Client: How does an antibody cover a site where greasy strand residues lie among acidic side chains and a proline-rich loop? The target is the CRISPR-associated protein Cas2 from Campylobacterales.

Target sequence: MENIELVVILDVENLKDKEKFEKHLKKEGFNIVPEEEFVYTGISSTTTFSTKAYILEVFKKGLQKTEFDSCNMVFLLNETPYPPYIYDKTTNDFEEVK

Starting Fv: VH: EVQLVQSGAEVKKPGSSVKVSCKASGGSFRRYIMSWVRQAPGQGLEWMGAIIPIVGYTNYAQKFQGRVTITADESTSTAYMELSSLRSEDTAVYYCARVNLFNYAVDYWGQGTLVTVSS VL: NFMLTQPHSVSESPGKTVTISCTRSSGSIDSEYIQWYQQRPGSAPTTVIYEHNKRYSGVPDRFSGSIDSSSNSASLTISGLKTEDEADYYCQSYIPALIELVFGGGTKLTVL

Computed backbone of the complex, before any changes:
């Protein structure tokens, strides 16, 4: 089974503790892209479906460790972009943009 | 402040190639879509193709498939569009455009590069 | 895939309101965002409306955007027309899997 290369891109406003957020991401196996703000890479050895669920859970948990105003997320799996997600603070979860 | 600065106007003969550059300054480059859009005299905007520099993914409009190559040099924050086998109907202004991956809106346009194909 | 159809030209007097339509040929108008661009003669386009109805930075509030599911169309509305509003206007949507932009044919606005 070939690995899935992934890139996660955020538009996040007023993230209060970026170091804490990124420490969580590193612990979960994501790398920070140098000279880009809020761009992260990783590798997955499972299905596309499981990889998407993992990204959503990791980034949700990371955001919940700190304060922020808003967050939109888009990710690319093996260069393919997926529909973006918006963090909904009323549900404390990401929702797909329709 | 972000600016997209394109290379200068060119006059080309039929059958030759042209390569237009688009340098992004003052902002992020790799995490966007860099699109190329052309406009023939008196005509509308025509999408040619695009690249996502962070992953190297490209796609081209069917009309230009086989004639257009779009590349990016991350070290110089520069995108390139090369169009080969030029014909007179390729006379147009060629724009680069930085496109947001979240909403597919252009947030910055280059100034345009006039390419004239004449014998 | 789909096309976006705009009227070729519209005209209206200064101080009045004009609406420029953008009709989607297949699929729903609300499936993907609609953006609007202004292009003055001899210049590159500039973004005026994004995500259906949001004004780009520096765009006057007399510019507004909307969509209508019943006619499967988007509209750019310019109230209080000024002579500097005379330009070509393009609507745009996209095909996300292909990173492809889809432009309408453009509308020439004349302010008489």
């Amino acid at each position: 089974m070939e690995n899935i290369e992934l890139v996660v891109i955020l538009d996040v406003e007023n993230l209060k503790d970026k170091e804490k957020f990124e420490k969580h991401l590193k612990k979960e196996g994501f790398n920070i892209v140098p000279e880009e703000e809020f761009v992260y890479t990783g590798i997955s050895s499972t299905t596309t479906f499981s990889t998407k669920a993992y990204i959503l859970e990791v980034f949700k948990k990371g955001l919940q460790k700190t304060e922020f105003d808003s967050c939109n997320m888009v990710f690319l799996l093996n260069e393919t972009p997926y529909p973006p997600y918006i963090y909904d603070k009323t549900t404390n979860d990401f929702e797909e943009v329709k | 402040e972000v600016q997209l600065v394109q290379s200068g106007a060119e006059v080309k003969k039929p059958g030759s190639s042209v390569k237009v550059s688009c340098k992004a300054s003052g902002g992020s480059f790799r995490r966007y879509i860099m699109s190329w859009v052309r406009q023939a005299p008196g005509q509308g905007l025509e999408w040619m193709g695009a690249i996502i520099p962070i992953v190297g993914y490209t796609n081209y409009a069917q009309k230009f498939q086989g004639r257009v190559t779009i590349t990016a040099d991350e070290s110089t924050s520069t995108a390139y569009m090369e169009l080969s086998s030029l014909r007179s109907e390729d006379t147009a202004v060629y724009y680069c455009a930085r496109v947001n991956l979240f909403n597919y809106a252009v947030d910055y346009w280059g100034q345009g590069t006039l390419v004239t194909v004449s014998s | 895939n789909f096309m976006l159809t705009q009227p070729h030209s519209v005209s209206e007097s200064p101080g009045k309101t004009v609406t420029i339509s953008c009709t989607r040929s297949s699929g729903s108008i609300d499936s993907e965002y609609i953006q609007w661009y202004q292009q003055r003669p001899g210049s590159a386009p500039t973004t005026v409306i994004y995500e259906h109805n949001k004004r780009y930075s520096g765009v006057p509030d007399r510019f507004s955007g909307s969509i209508d599911s019943s006619s499967n169309s988007a509209s750019l509305t310019i109230s209080g027309l000024k002579t500097e509003d005379e330009a070509d206007y393009y609507c745009q949507s996209y095909i996300p899997a292909l990173i492809e932009l889809v432009f309408g044919g453009g509308t020439k606005l004349t302010v008489l």

Consultant: It has to bury nonpolar surface without stranding charges. At the start, heavy-chain I52, I54, V55 and F102 cover the target's strands, while heavy-chain S28, R30 and R31 meet target E36 and D11. Numbering runs sequentially along each chain. All structures and binding outcomes here are computed, not measured.

Client: Does heavy-chain V55M leave affinity intact?

Consultant: No, predicted affinity drops, so the start remains the parent, the best design so far. This CDR-H2 valine touches target V7, L76 and E79. Methionine trades E79 for N78, and heavy-chain I52 loses target L76, suggesting that the longer side chain crowds its neighbor.

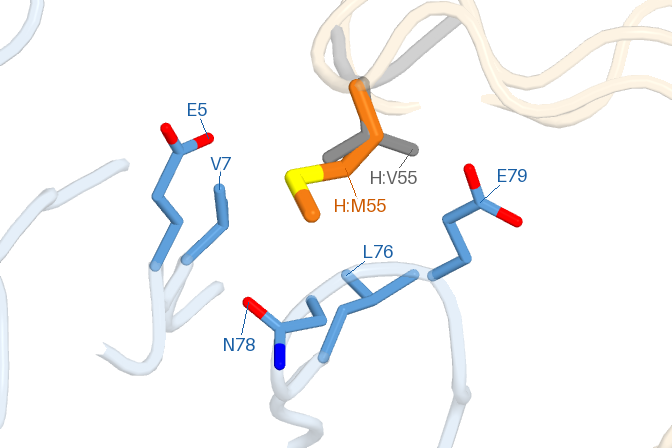
Heavy-chain V55M near target V7, L76, N78 and E79, with the old side chain gray, the new one orange and target residues blue. Only one of the repeated predictions is pictured each time, with dashes for its possible hydrogen bonds; some don't hold up in repeat predictions, and the text doesn't count them.

Client: Is light-chain Y33L predicted to improve on the parent?

Consultant: No, it is roughly equal, and the parent stays. The CDR-L1 tyrosine rests against target V97, whereas leucine finds no lasting partner. That contact apparently contributes little.

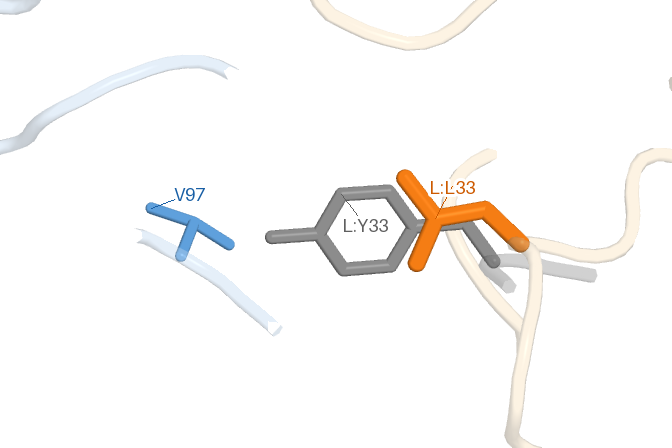
Light-chain Y33L near target V97.

Client: Would heavy-chain Y57R improve our hit?

Consultant: Yes, it is a large predicted improvement and becomes the parent. Both side chains lie against target E79 from CDR-H2, and heavy-chain I54 now reaches target V33. With so little change in contacts, the likely benefit is a positive charge beside the glutamate.

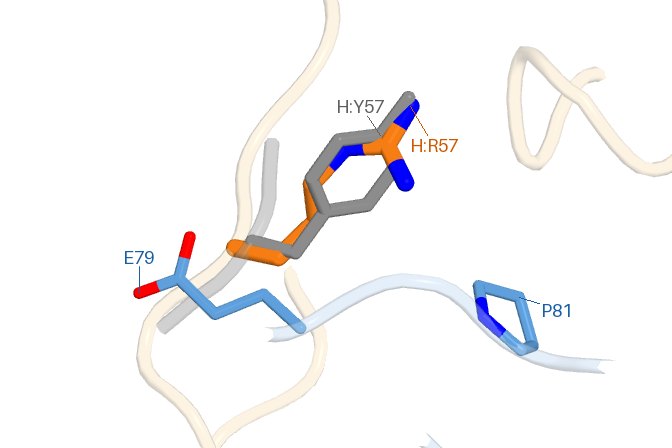
Heavy-chain Y57R near target E79 and P81.

Client: Where does heavy-chain R57Q land relative to the parent?

Consultant: Below it in predicted binding, so arginine stays. Glutamine still touches target E79 but is neutral, which suggests that charge matters more here than contact alone.

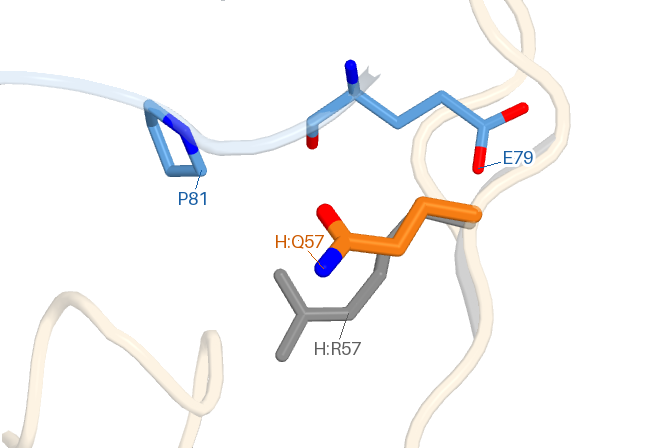
Heavy-chain R57Q near target E79 and P81.

Client: After heavy-chain R31Y, does the binder attach better?

Consultant: No, it is predicted to attach far less well. The CDR-H1 arginine forms a salt bridge with target D11 and hydrogen bonds to the backbone of L10 and E37. Tyrosine keeps the packing against I9 and V39 and adds E36, but loses those polar links, probably the main cost. Heavy-chain R30 and I54 also lose contacts. The swap is dropped.

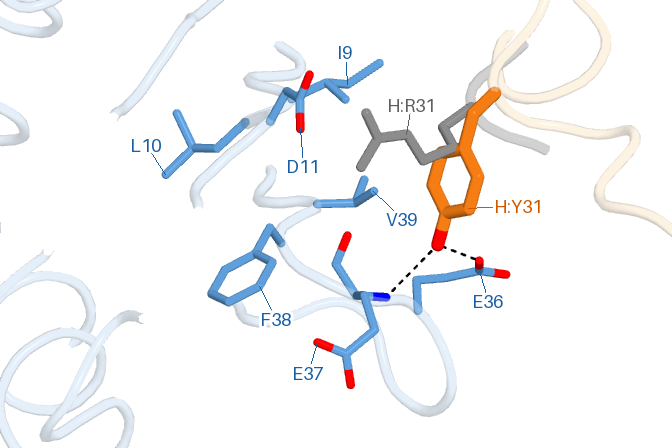
Heavy-chain R31Y near target I9, L10, D11, E36, E37 and V39.

Client: Heavy-chain R31Y with N100K: stronger or weaker?

Consultant: Far weaker in the prediction, so neither is kept. In the parent, N100 of CDR-H3 only grazes target D11. The variant cannot be placed reliably on the target, so no new contacts explain the result. Lysine evidently fails to make up for the missing arginine.

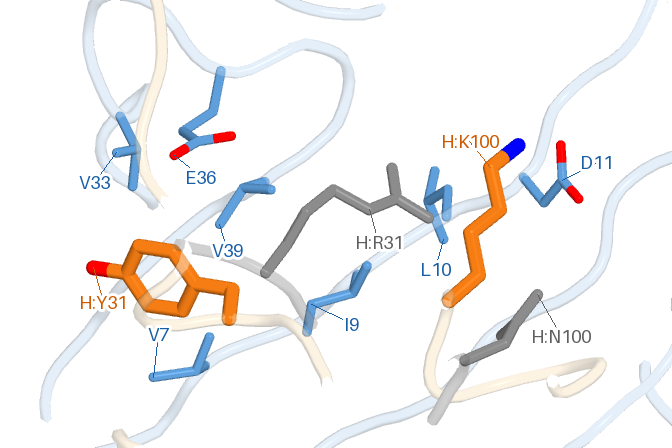
Heavy-chain R31Y and N100K with target I9, D11, E36 and V39.

Client: Does heavy-chain R57K preserve affinity?

Consultant: Yes, predicted affinity is intact, though the parent keeps arginine. Lysine touches target E79 and also P81, while heavy-chain I54 loses target V33. Both cations outperform tyrosine and glutamine, supporting the charge explanation.

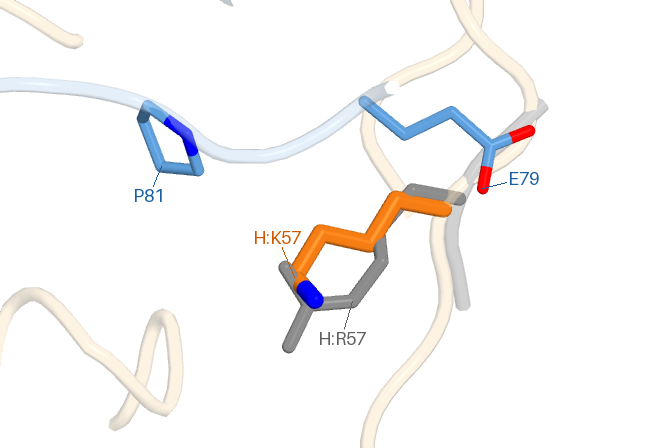
Heavy-chain R57K near target E79 and P81.

Client: Is the trial with heavy-chain I52L and F102T an improvement?

Consultant: No, it is a large predicted step backward and is discarded. F102 in CDR-H3 nestles among target I9, L10, D11, N72, M73 and V74. Threonine touches V74 and hydrogen bonds to D11. Heavy-chain L52 only brushes target L76, which heavy-chain V55 also loses. New hydrogen bonds elsewhere to target E36 and D11 seem not to repay the lost packing, but this trial cannot separate the swaps.

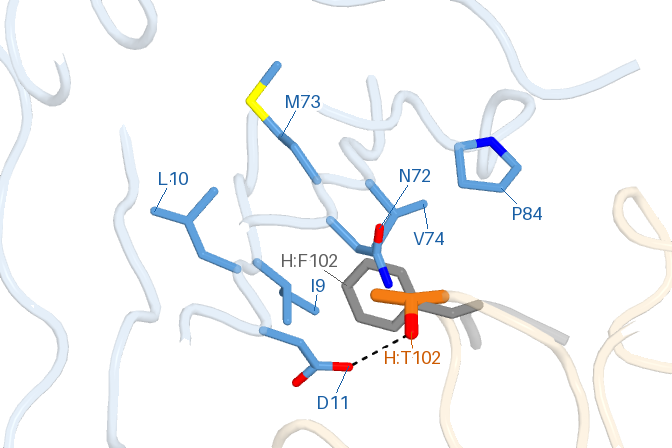
Heavy-chain F102T near target I9, D11, N72 and V74.

Client: Would heavy-chain I54W plus F102Y give us a better hit?

Consultant: No, a major setback is predicted, and the parent stands. Its I54 touches target V7, V33 and V39, while its F102 covers the strands. The variant has no dependable modelled arrangement. Added bulk may fit poorly, but there are no contacts to confirm that or to single out either swap.

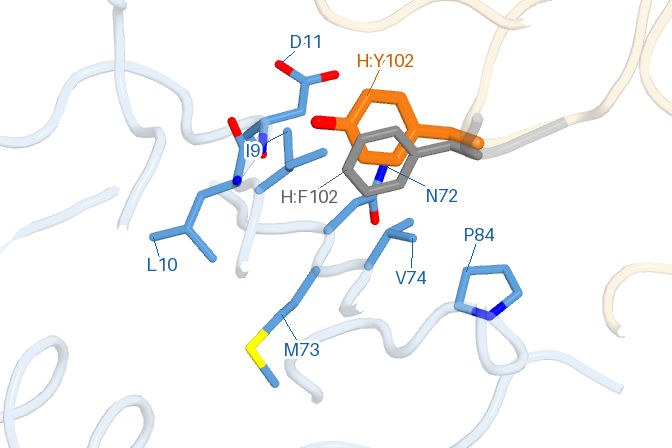
Heavy-chain F102Y with target I9, D11, N72 and V74.

Client: Where does light-chain H52D with P96L land?

Consultant: Above the parent in predicted binding, and both swaps carry forward. In CDR-L2, histidine has no stable partner, whereas aspartate forms a salt bridge with target K98. In CDR-L3, proline skims target P81, whereas leucine lies along P81, Y82 and P83. Light-chain D30 gains a backbone hydrogen bond to target K98, although heavy-chain R30 loses its bond to E36 and heavy-chain I54 leaves V33. Charge pairing, nonpolar packing or both could explain the gain.

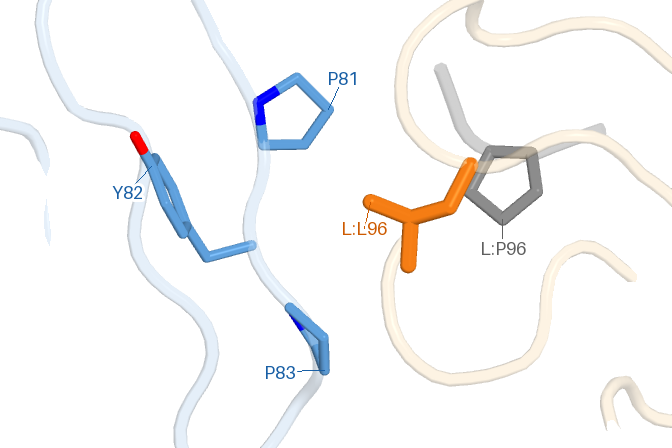
Light-chain P96L near target P81, Y82 and P83.

Client: With light-chain S31G and Y33D, does it attach better than before?

Consultant: No, it is expected to attach less well, so neither stays. Serine and glycine alike hardly reach target K98. Tyrosine lies against that lysine in this parent, and aspartate replaces the packing with a salt bridge. Another acid may add little where light-chain D52 already pairs with the charge, or glycine may loosen the loop.

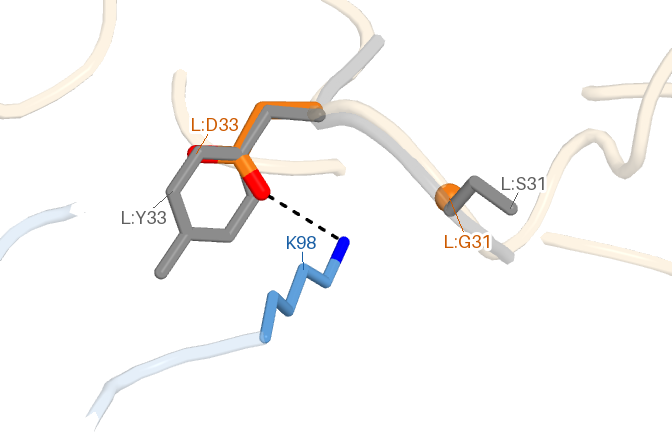
Light-chain S31G and Y33D near target K98.

Client: Heavy-chain F102T alone: stronger or weaker?

Consultant: Weaker, as computed, so phenylalanine stays. Threonine hydrogen bonds to target D11 and still touches N72 and V74, but gives up I9, L10 and M73. Despite some contacts gained elsewhere, a small polar group seems unable to replace the ring's broad coverage.

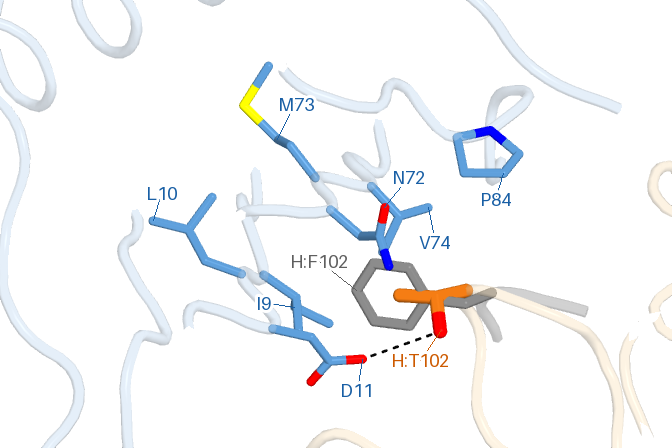
Heavy-chain F102T near target I9, L10, D11, N72, M73 and V74.

Client: Does affinity hold with heavy-chain F102Y and light-chain L96V?

Consultant: No, predicted affinity drops sharply, and both are set aside. Tyrosine adds hydrogen bonds to the target backbone at I9 and D11 but loses packing against I9 and L10, while heavy-chain R31 loses its salt bridge to D11. The shorter valine misses target P83. The hydroxyl may disturb the arginine's network, though either swap could contribute.

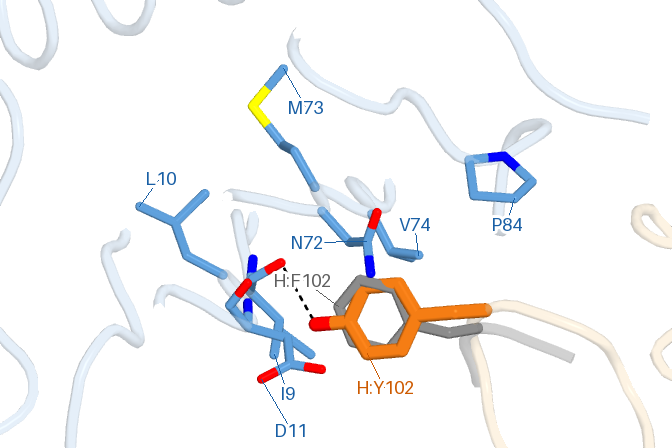
Heavy-chain F102Y near target I9, L10, D11 and V74.

Client: Is light-chain L96W predicted to improve on the parent?

Consultant: No, it is a step backward, so leucine stays. Tryptophan keeps target P81, Y82 and P83, adds P84, and hydrogen bonds to the backbone of P81 and Y82. Those gains do not explain the outcome. Light-chain D30 loses its bond to target K98, so the bulky ring may shift the light chain.

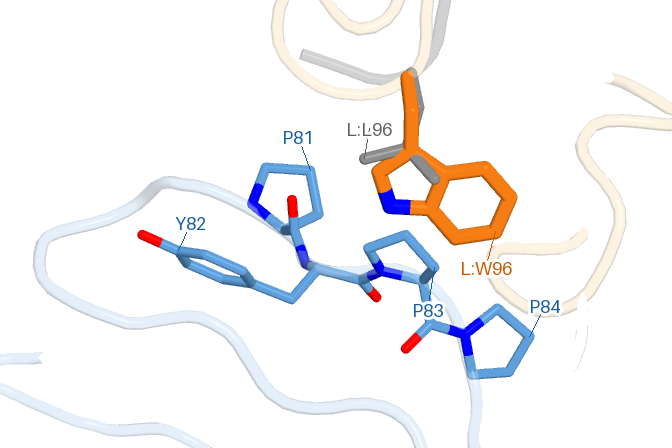
Light-chain L96W near target P81, Y82, P83 and P84.

Client: Would heavy-chain Y104F improve our hit?

Consultant: No, the prediction is a lateral change, and the parent stays. This CDR-H3 tyrosine only grazes target P81, and phenylalanine makes no consistent contact, so the hydroxyl appears dispensable.

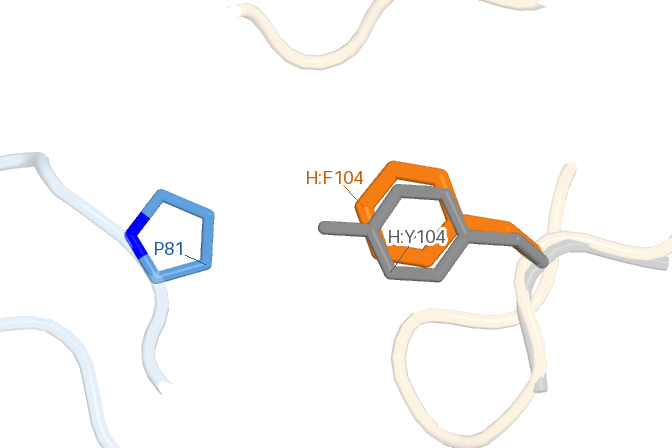
Heavy-chain Y104F near target P81.

Client: Which design ranks best overall?

Consultant: The one carrying heavy-chain Y57R with light-chain H52D and P96L. Its predicted binding is far better than the start's, and its interface is modelled with confidence.

Final Fv: VH: EVQLVQSGAEVKKPGSSVKVSCKASGGSFRRYIMSWVRQAPGQGLEWMGAIIPIVGRTNYAQKFQGRVTITADESTSTAYMELSSLRSEDTAVYYCARVNLFNYAVDYWGQGTLVTVSS VL: NFMLTQPHSVSESPGKTVTISCTRSSGSIDSEYIQWYQQRPGSAPTTVIYEDNKRYSGVPDRFSGSIDSSSNSASLTISGLKTEDEADYYCQSYILALIELVFGGGTKLTVL

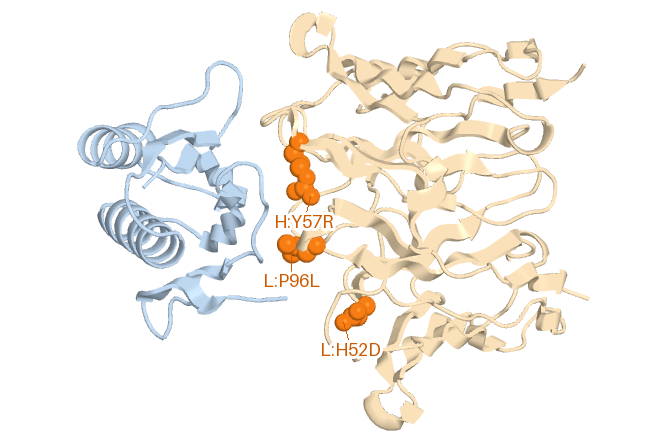
The whole final complex, with the target pale blue, the binder pale orange and side chains that differ from the start as orange spheres.

Client: What does this target want from a binder?

Consultant: The predictions favor arginine at heavy-chain 31, engaging target D11 and nearby backbone, and phenylalanine at heavy-chain 102, spanning the strands around target I9 and V74. Aliphatic residues at heavy-chain 52, 54 and 55 cover target V7, V39 and L76, and heavy-chain 57 does best with a positive charge beside target E79. On the light chain, aspartate at 52 facing target K98 and leucine at 96 along the proline-rich loop are favored as a pair.

They argue against neutral residues at heavy-chain 31 or 57, a small polar residue at heavy-chain 102, and extra bulk at heavy-chain 55 or light-chain 96. A new hydrogen bond or salt bridge looks like a poor trade when it disrupts packing or polar links already in place.